Mutations in a minibinder modelled against a Bacteroidota superoxide dismutase

The site on this superoxide dismutase from Bacteroidota posed a mixed chemical problem. Greasy helical side chains lay among charged ones, beside strands and loops with polar backbone groups, so a binder had to cover hydrocarbon without stranding charges or hydrogen-bonding partners.

Target sequence, possibly a single domain: MKIIAIDRIMPSASDERIREVVIQEAIHTWVLYSNDVIRELYFRKDRPGVVLVLECPSVGDARMLLSSFPLVKAGVIEFDIIPVGYFVPFGTLFSQDLMERLH

Starting binder, 78 residues: HDSEEDDEENALSLRIYLMEAAPAFIALGVDPEEAFERARDWINENFPGYDVDSLGFTEEEAEELAEELREALEELRR

The predicted pose of the binder on its target:
């Protein structure tokens, strides 16, 4: 199951809490990415923040995984968890409809 | 009022970026001063309303984080 996770800054965030864990956060993220747990990483361009793409068996597994991030444990961020599916069937249907209309 | 709270949250998010990006550049072999400058340039290009100097993150802090990251990376190689 593909999961999209989007961070939010929490009211309990502070520079001191960030500074205490930010290196651990970077290492944790790199380990998960290098082990294909995090499949894709993005910075948002509409506001500062990150988007993670995960492959997990369930939303519960994603919540457990994301709760292990040092910035989450420090109360600096929380992730919104969005389970998603493939859009392939609609893409295929539109392509076939277009080809039929071009007869 | 709501835009002021968003600015504070966005500033903290950019501080996290700086504190992660500068050490990452150093791990790739970039000199610490240049690593900080590259992270600053990224912010100025993508979020021009936020200046790195106004975020309160300093070159001395970047050097400290770079040393911490280098030590952590050495431990990973074990």
């Amino acid at each position: 199951m593909k999961i999209i996770a989007i961070d939010r800054i929490m009211p309990s965030a502070s520079d001191e809490r960030i500074r205490e864990v930010v290196i651990q956060e970077a290492i944790h993220t790199w380990v998960l990415y290098s082990n294909d747990v995090i499949r894709e990483l993005y910075f948002r361009k509409d506001r500062p923040g990150v988007v993670l793409v995960l492959e997990c068996p369930s939303v519960g597994d994603a919540r457990m995984l994301l709760s292990s991030f040092p910035l989450v444990k420090a109360g600096v961020i929380e992730f919104d968890i969005i389970p998603v599916g493939y859009f392939v069937p609609f893409g295929t249907l539109f392509s076939q409809d277009l080809m039929e209309r071009l007869h | 009022h709501d835009s002021e709270e968003d600015d504070e949250e966005n500033a903290l998010s950019l501080r996290i970026y700086l504190m992660e990006a500068a050490p990452a550049f150093i791990a790739l072999g970039v000199d610490p001063e240049e690593a900080f400058e590259r992270a600053r340039d990224w912010i100025n290009e993508n979020f021009p309303g936020y200046d790195v100097d106004s975020l309160g993150f300093t070159e001395e802090e970047a050097e400290e984080l770079a040393e911490e990251l280098r030590e952590a990376l050495e431990e990973l190689r074990r």

All structures were predicted, and each effect on binding was a computational judgement of the modelled interface, not a measurement. Each variant carried mutations in the binder and was compared with the parent, the leading design at that point.

(1) Y17F, in the first helix, performed on a par with the parent in silico and was not retained. Either ring lay against target Phe43, and binder Phe47 now reached that residue too. The tyrosine hydroxyl appeared to contribute little in this setting.

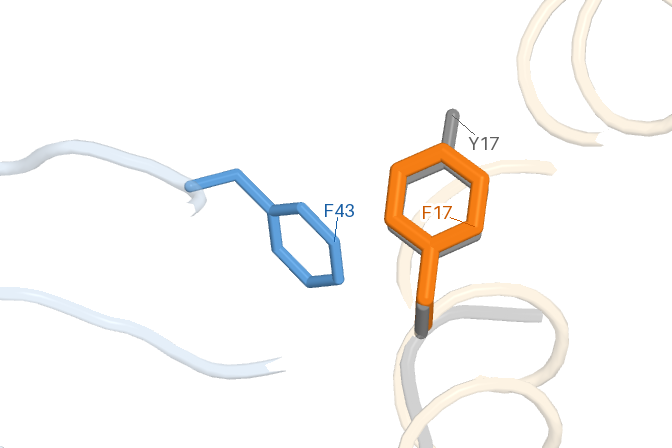
Y17F beside target Phe43, with the old side chain in gray, the new one in orange and target residues in blue. The close-ups each come from a single predicted structure, whose polar contacts are dashed; the text follows the consensus of the predictions, so the two can differ.

(2) L14S/R15Y underperformed by a wide margin in silico and was discarded. Binder Arg15 had formed a salt bridge with target Asp15, whereas tyrosine touched Asp15 and Ile18 without pairing the charge. Binder Ser14 still met target Pro48, but offered less hydrocarbon than leucine. Either loss could have been responsible, and new contacts elsewhere on the first helix did not compensate.

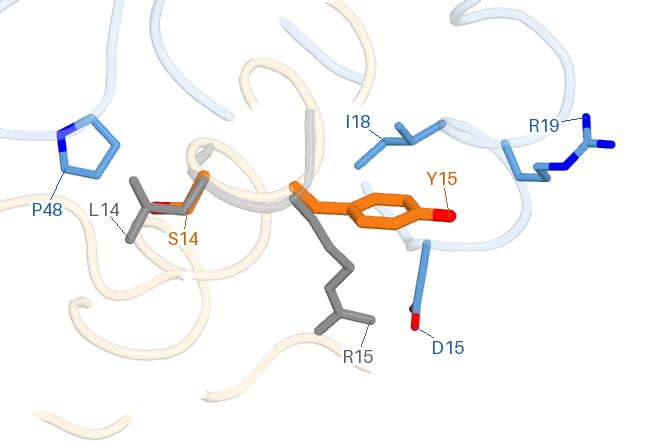
L14S/R15Y with target Asp15, Ile18, Arg19 and Pro48.

(3) L76A, near the end of the third helix, underperformed in silico, leaving the parent in place. The leucine had only grazed target Ile27 and Trp30, and alanine made no steady contact. Binder Ala72 and Leu73 also lost their hold on Ile27, although the first helix gained contacts. The leucine may have helped seat this end of its helix.

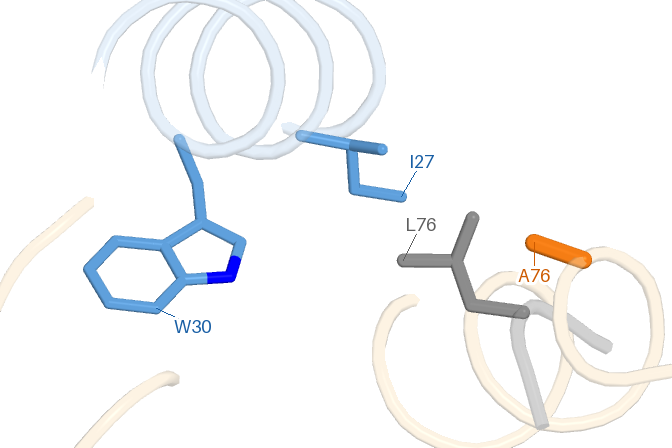
L76A with target Ile27 and Trp30.

(4) With F47M/E68R, the variant underperformed severely in silico and was dropped. In a binder loop, Phe47 had rested against target Lys45, Arg47 and Pro48; methionine kept only Arg47 and Pro48. On the third helix, binder Arg68 touched target Ile23 and Ile27, but replaced the glutamate's salt bridge to target Arg19 with a like charge. Binder Ala72 and Leu73 also left Ile27. Losing the ring and reversing the charge were both plausible causes.

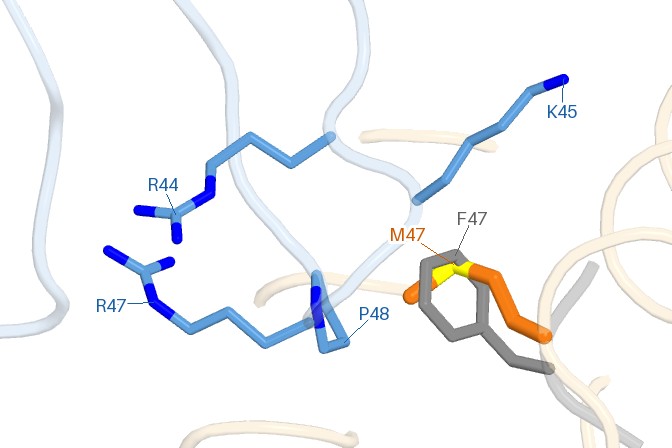
F47M with target Arg44, Lys45, Arg47 and Pro48.

(5) L69M underperformed the parent in silico and was not kept. From the third helix, binder Leu69 had spanned target Ile23 and Ile27, while methionine contacted only Ile23. The flexible, unbranched chain was similarly hydrophobic but apparently fitted this pair of isoleucines less well.

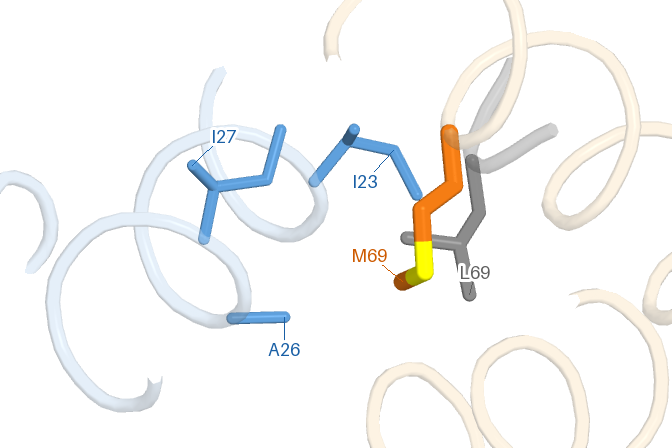
L69M with target Ile23, Ala26 and Ile27.

(6) L69A underperformed in silico and was set aside. Alanine retained target Ile23 but not Ile27; binder Leu73 also lost Ile27, and binder Leu65 lost target Val22. Since a longer and a shorter replacement both gave up Ile27, leucine's shape probably mattered as well as its greasiness.

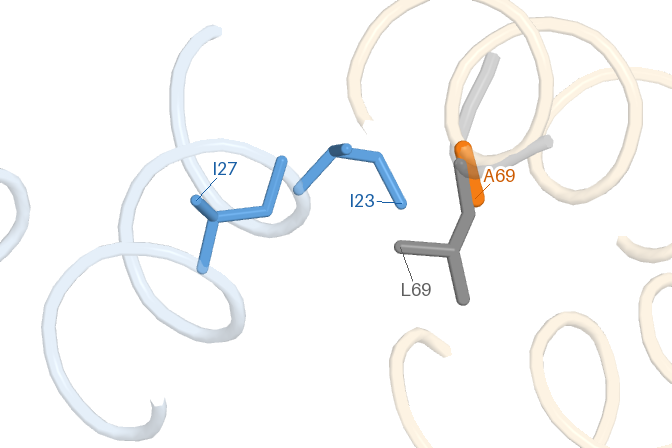
L69A with target Ile23 and Ile27.

(7) N10M/L65S heavily underperformed in silico and was abandoned. Binder Asn10, in the first helix, had adjoined target Pro48, while binder Leu65, in the third, had covered target Arg19, Val22 and Ile23. The variant could not be placed reliably on the target, so its contacts were unknown. A small polar serine would be expected to suit that largely nonpolar patch poorly, but the methionine could also have contributed.

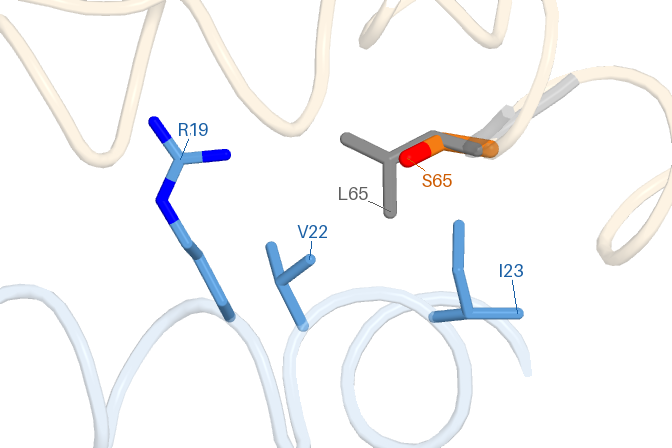
L65S with target Arg19, Val22 and Ile23.

(8) In silico, F47I underperformed sharply, and the parent stood. No trustworthy bound arrangement emerged to compare with the phenylalanine's contacts to target Lys45, Arg47 and Pro48. Hydrophobicity alone thus seemed insufficient here. A flat ring can lie along proline and the stems of basic side chains in a way that a shorter, β-branched residue may not.

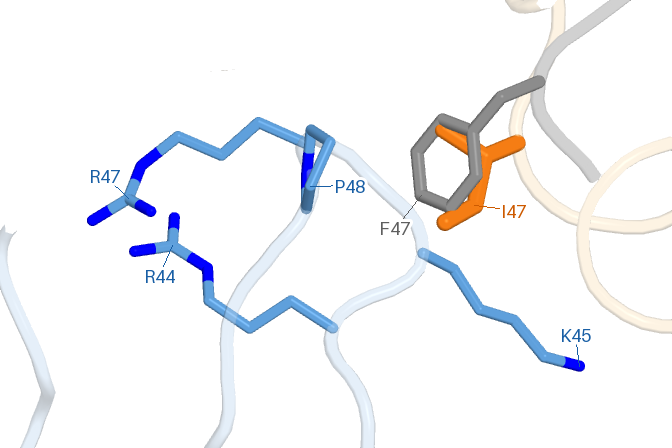
F47I with target Arg44, Lys45, Arg47 and Pro48.

(9) L12I outperformed the parent in silico and was carried forward. This first-helix residue kept its contact with target Ile9 and exchanged target Ile18 for Ala13, while binder Met19 picked up Ile18. Moving the branch point closer to the backbone perhaps let the helix fit more closely without leaving Ile18 uncovered.

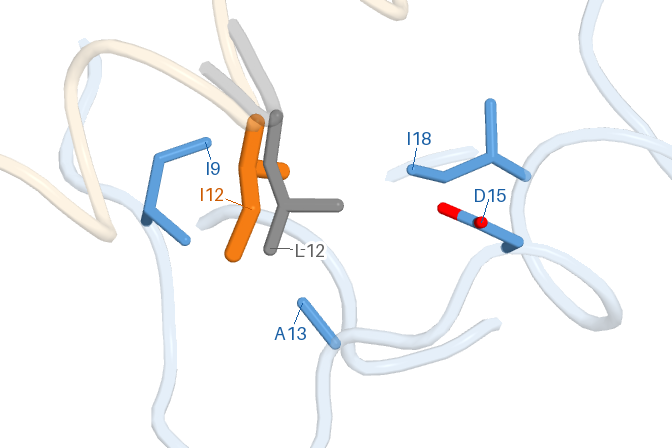
L12I with target Ile9, Ala13, Asp15 and Ile18.

(10) E68F greatly underperformed the new parent in silico and was discarded. In this parent, binder Glu68 only brushed target Arg19 and Ile23, and phenylalanine merely skimmed Ile23. Arg19 gained contacts with binder Met19 and Gly56. These changes did not explain so large a decline, although removing a negative charge near the target arginine may have been costly.

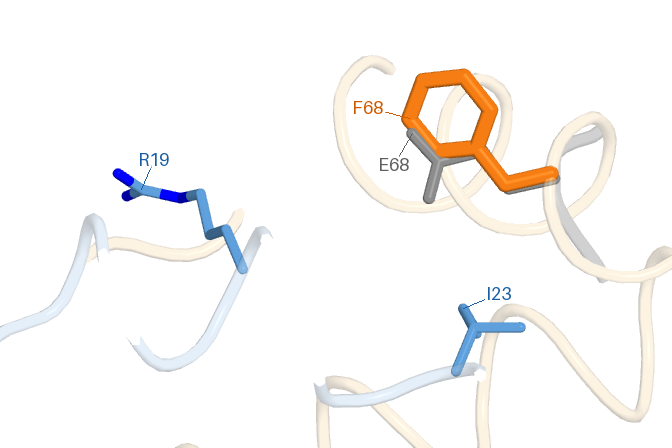
E68F with target Arg19 and Ile23.

(11) The E68R/L76I variant underperformed in silico and was not pursued. Binder Arg68 lay marginally against target Arg19, bringing like charges together. Binder Ile76 kept a faint contact with target Ile27 but lost the leucine's light touches on Trp30 and Val31, while binder Leu69 reached Trp30. The mutations could not be separated, but every variant lacking Glu68 had fallen short, consistent with a preference for an acid there.

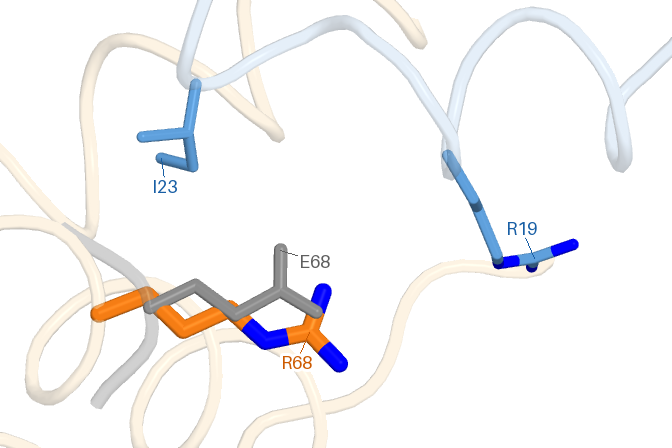
E68R with target Arg19 and Ile23.

(12) E8R/E20Q, both in the first helix, outperformed in silico and became the parent. Binder Glu8 had lacked a steady partner, whereas arginine hydrogen-bonded to the backbone of target Met10, Pro11 and Ala13, as suits a long donor facing loop carbonyls. Binder Gln20 kept the contact with target Val22, added a hydrogen bond to its backbone and reached Ala26. It also removed a negative charge that had sat near target Glu25 in the starting design. Either mutation, or both, could have produced the gain.

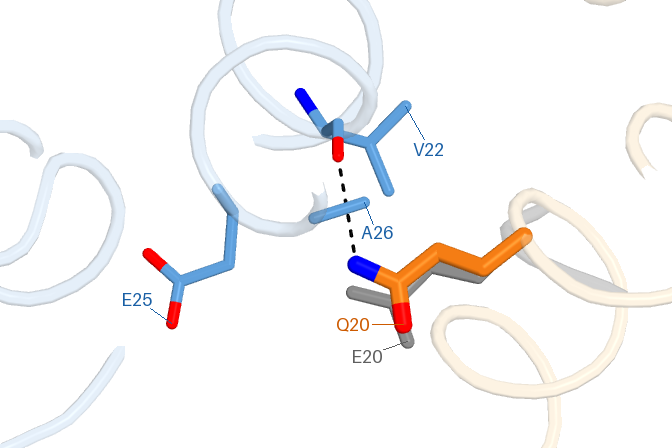
E20Q with target Val22, Glu25 and Ala26.

(13) F47Y matched the parent in silico and was not adopted. Tyrosine kept target Arg47 and Pro48, gave up Lys45 and hydrogen-bonded to the backbone of target Arg44. Binder Asp6 also formed a salt bridge with target Arg47, and binder Asn46 a hydrogen bond with Lys45. These polar additions brought no net benefit, perhaps because they displaced water. Tolerance of tyrosine, unlike isoleucine, pointed to the ring as the useful feature.

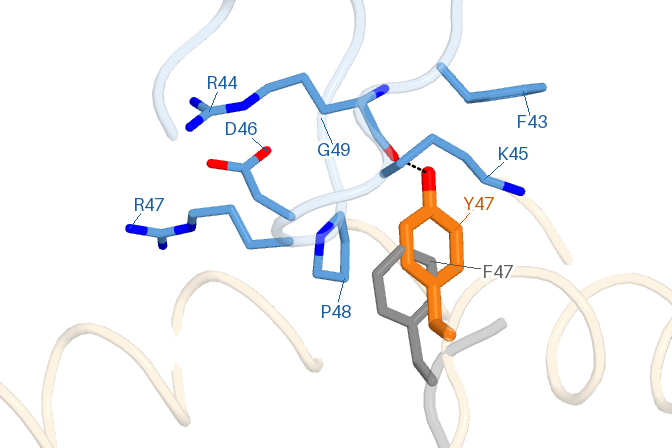
F47Y with target Phe43 and the loop from Arg44 to Gly49.

(14) For F47Y/L73V, performance in silico was level with the parent, which was retained. Binder Tyr47, Asp6 and Asn46 made the same contacts as in the preceding variant. On the third helix, valine only just reached target Ile27, which binder Leu73 had contacted more fully. Because F47Y alone was also neutral, this shortening appeared to cost little.

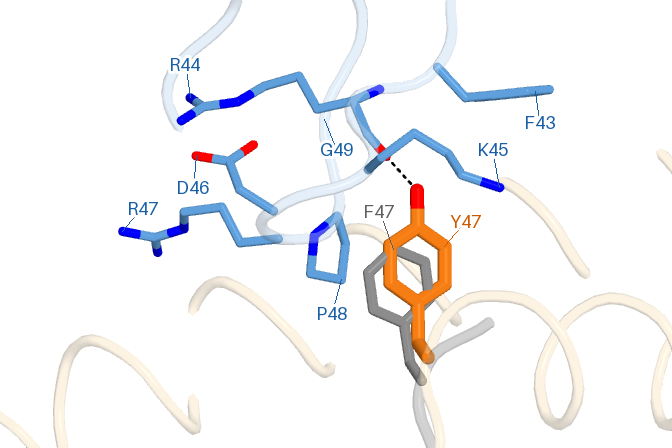
F47Y, from the double mutant, with target Phe43 and the loop from Arg44 to Gly49.

(15) I16Y markedly underperformed in silico and was dropped. Binder Ile16, in the first helix, had nestled against target Ile18 and Leu71. Tyrosine kept these and extended to target Val22 and Glu25, but the hydrogen bonds from binder Arg8 to target Met10 and from binder Gln20 to Val22 disappeared. The ring was probably too bulky for this spot and may have shifted the helix despite touching more of the target.

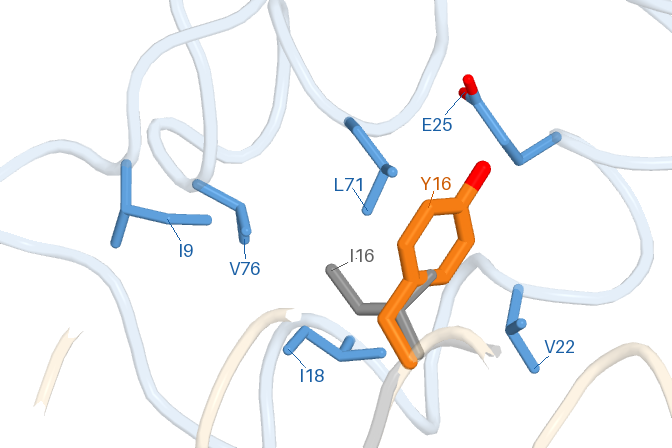
I16Y with target Ile18, Val22, Glu25 and Leu71.

(16) P23I outperformed in silico and replaced the parent. Binder Pro23, in the first helix, had made no persistent contact, whereas isoleucine met target Val22 and Ile23. Binder Tyr17 gained target Gly49 and Val50, although binder Arg8 lost its bond to target Met10, and binder Met19 and Gln20 lost packing with target Arg19 and Val22, respectively. Covering more hydrophobic surface probably helped, and restoring the backbone NH that proline lacks may have steadied the helix.

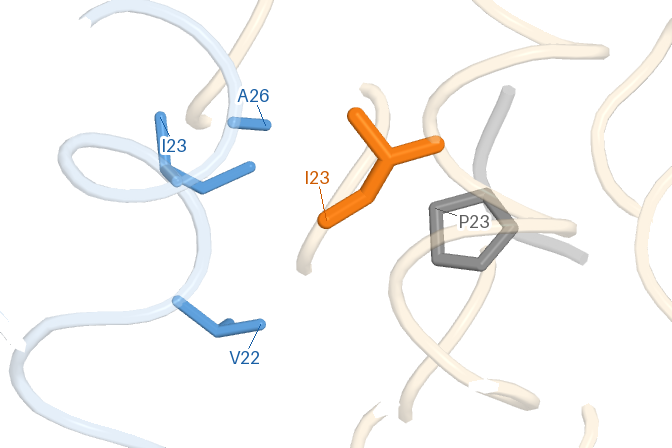
P23I with target Val22, Ile23 and Ala26.

(17) D2L left performance in silico essentially unchanged and was not incorporated. Neither aspartate nor leucine engaged the target consistently from the binder's N-terminal loop, so the added hydrocarbon apparently had nothing to cover.

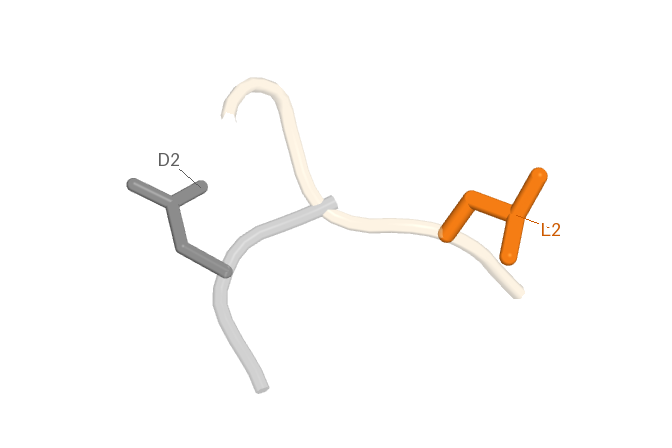
D2L, with the old binder laid onto the new pose and no target residue near enough to draw.

The best design overall was that of variant 16, carrying E8R/L12I/E20Q/P23I. It far outperformed the starting binder in silico, and its interface was predicted with confidence.

Final sequence: HDSEEDDRENAISLRIYLMQAAIAFIALGVDPEEAFERARDWINENFPGYDVDSLGFTEEEAEELAEELREALEELRR

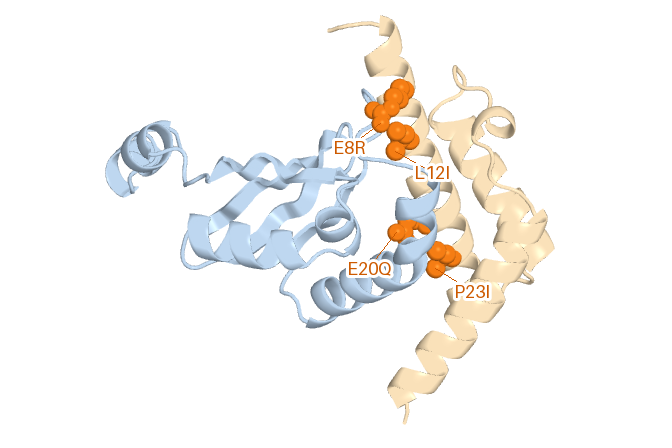
The final complex, with the target in pale blue, the binder in pale orange and side chains that differ from the start as orange spheres.

The predictions favored aliphatic side chains of well-matched shape against the target's hydrophobic surface. In the binder, these were Ile12 at target Ile9 and Ala13, Ile16 at Ile18 and Leu71, Ile23 at Val22 and Ile23, and Leu69 at Ile23 and Ile27. Binder Leu65 adjoined target Arg19 and Ile23 but was never tested alone. Beside target Phe43 and Pro48, binder position 47 favored an aromatic ring, and position 17 accepted tyrosine or phenylalanine when tested, although the final Tyr17 also hydrogen-bonded to the backbone of target Gly49 and Val50.

Around this core, the models favored complementary polar groups, largely on the evidence of paired mutations. Binder Arg15 faced target Asp15, binder Glu64 and Glu68 paired with target Arg19, binder Arg8 donated hydrogen bonds to the backbone of target Pro11 and Ala13, and neutral Gln20 of the binder lay against target Ala26. The predictions argued against a bulky ring at binder position 16, isoleucine at 47, replacing the acid at 68, methionine or alanine at 69, and trimming Leu76 to alanine.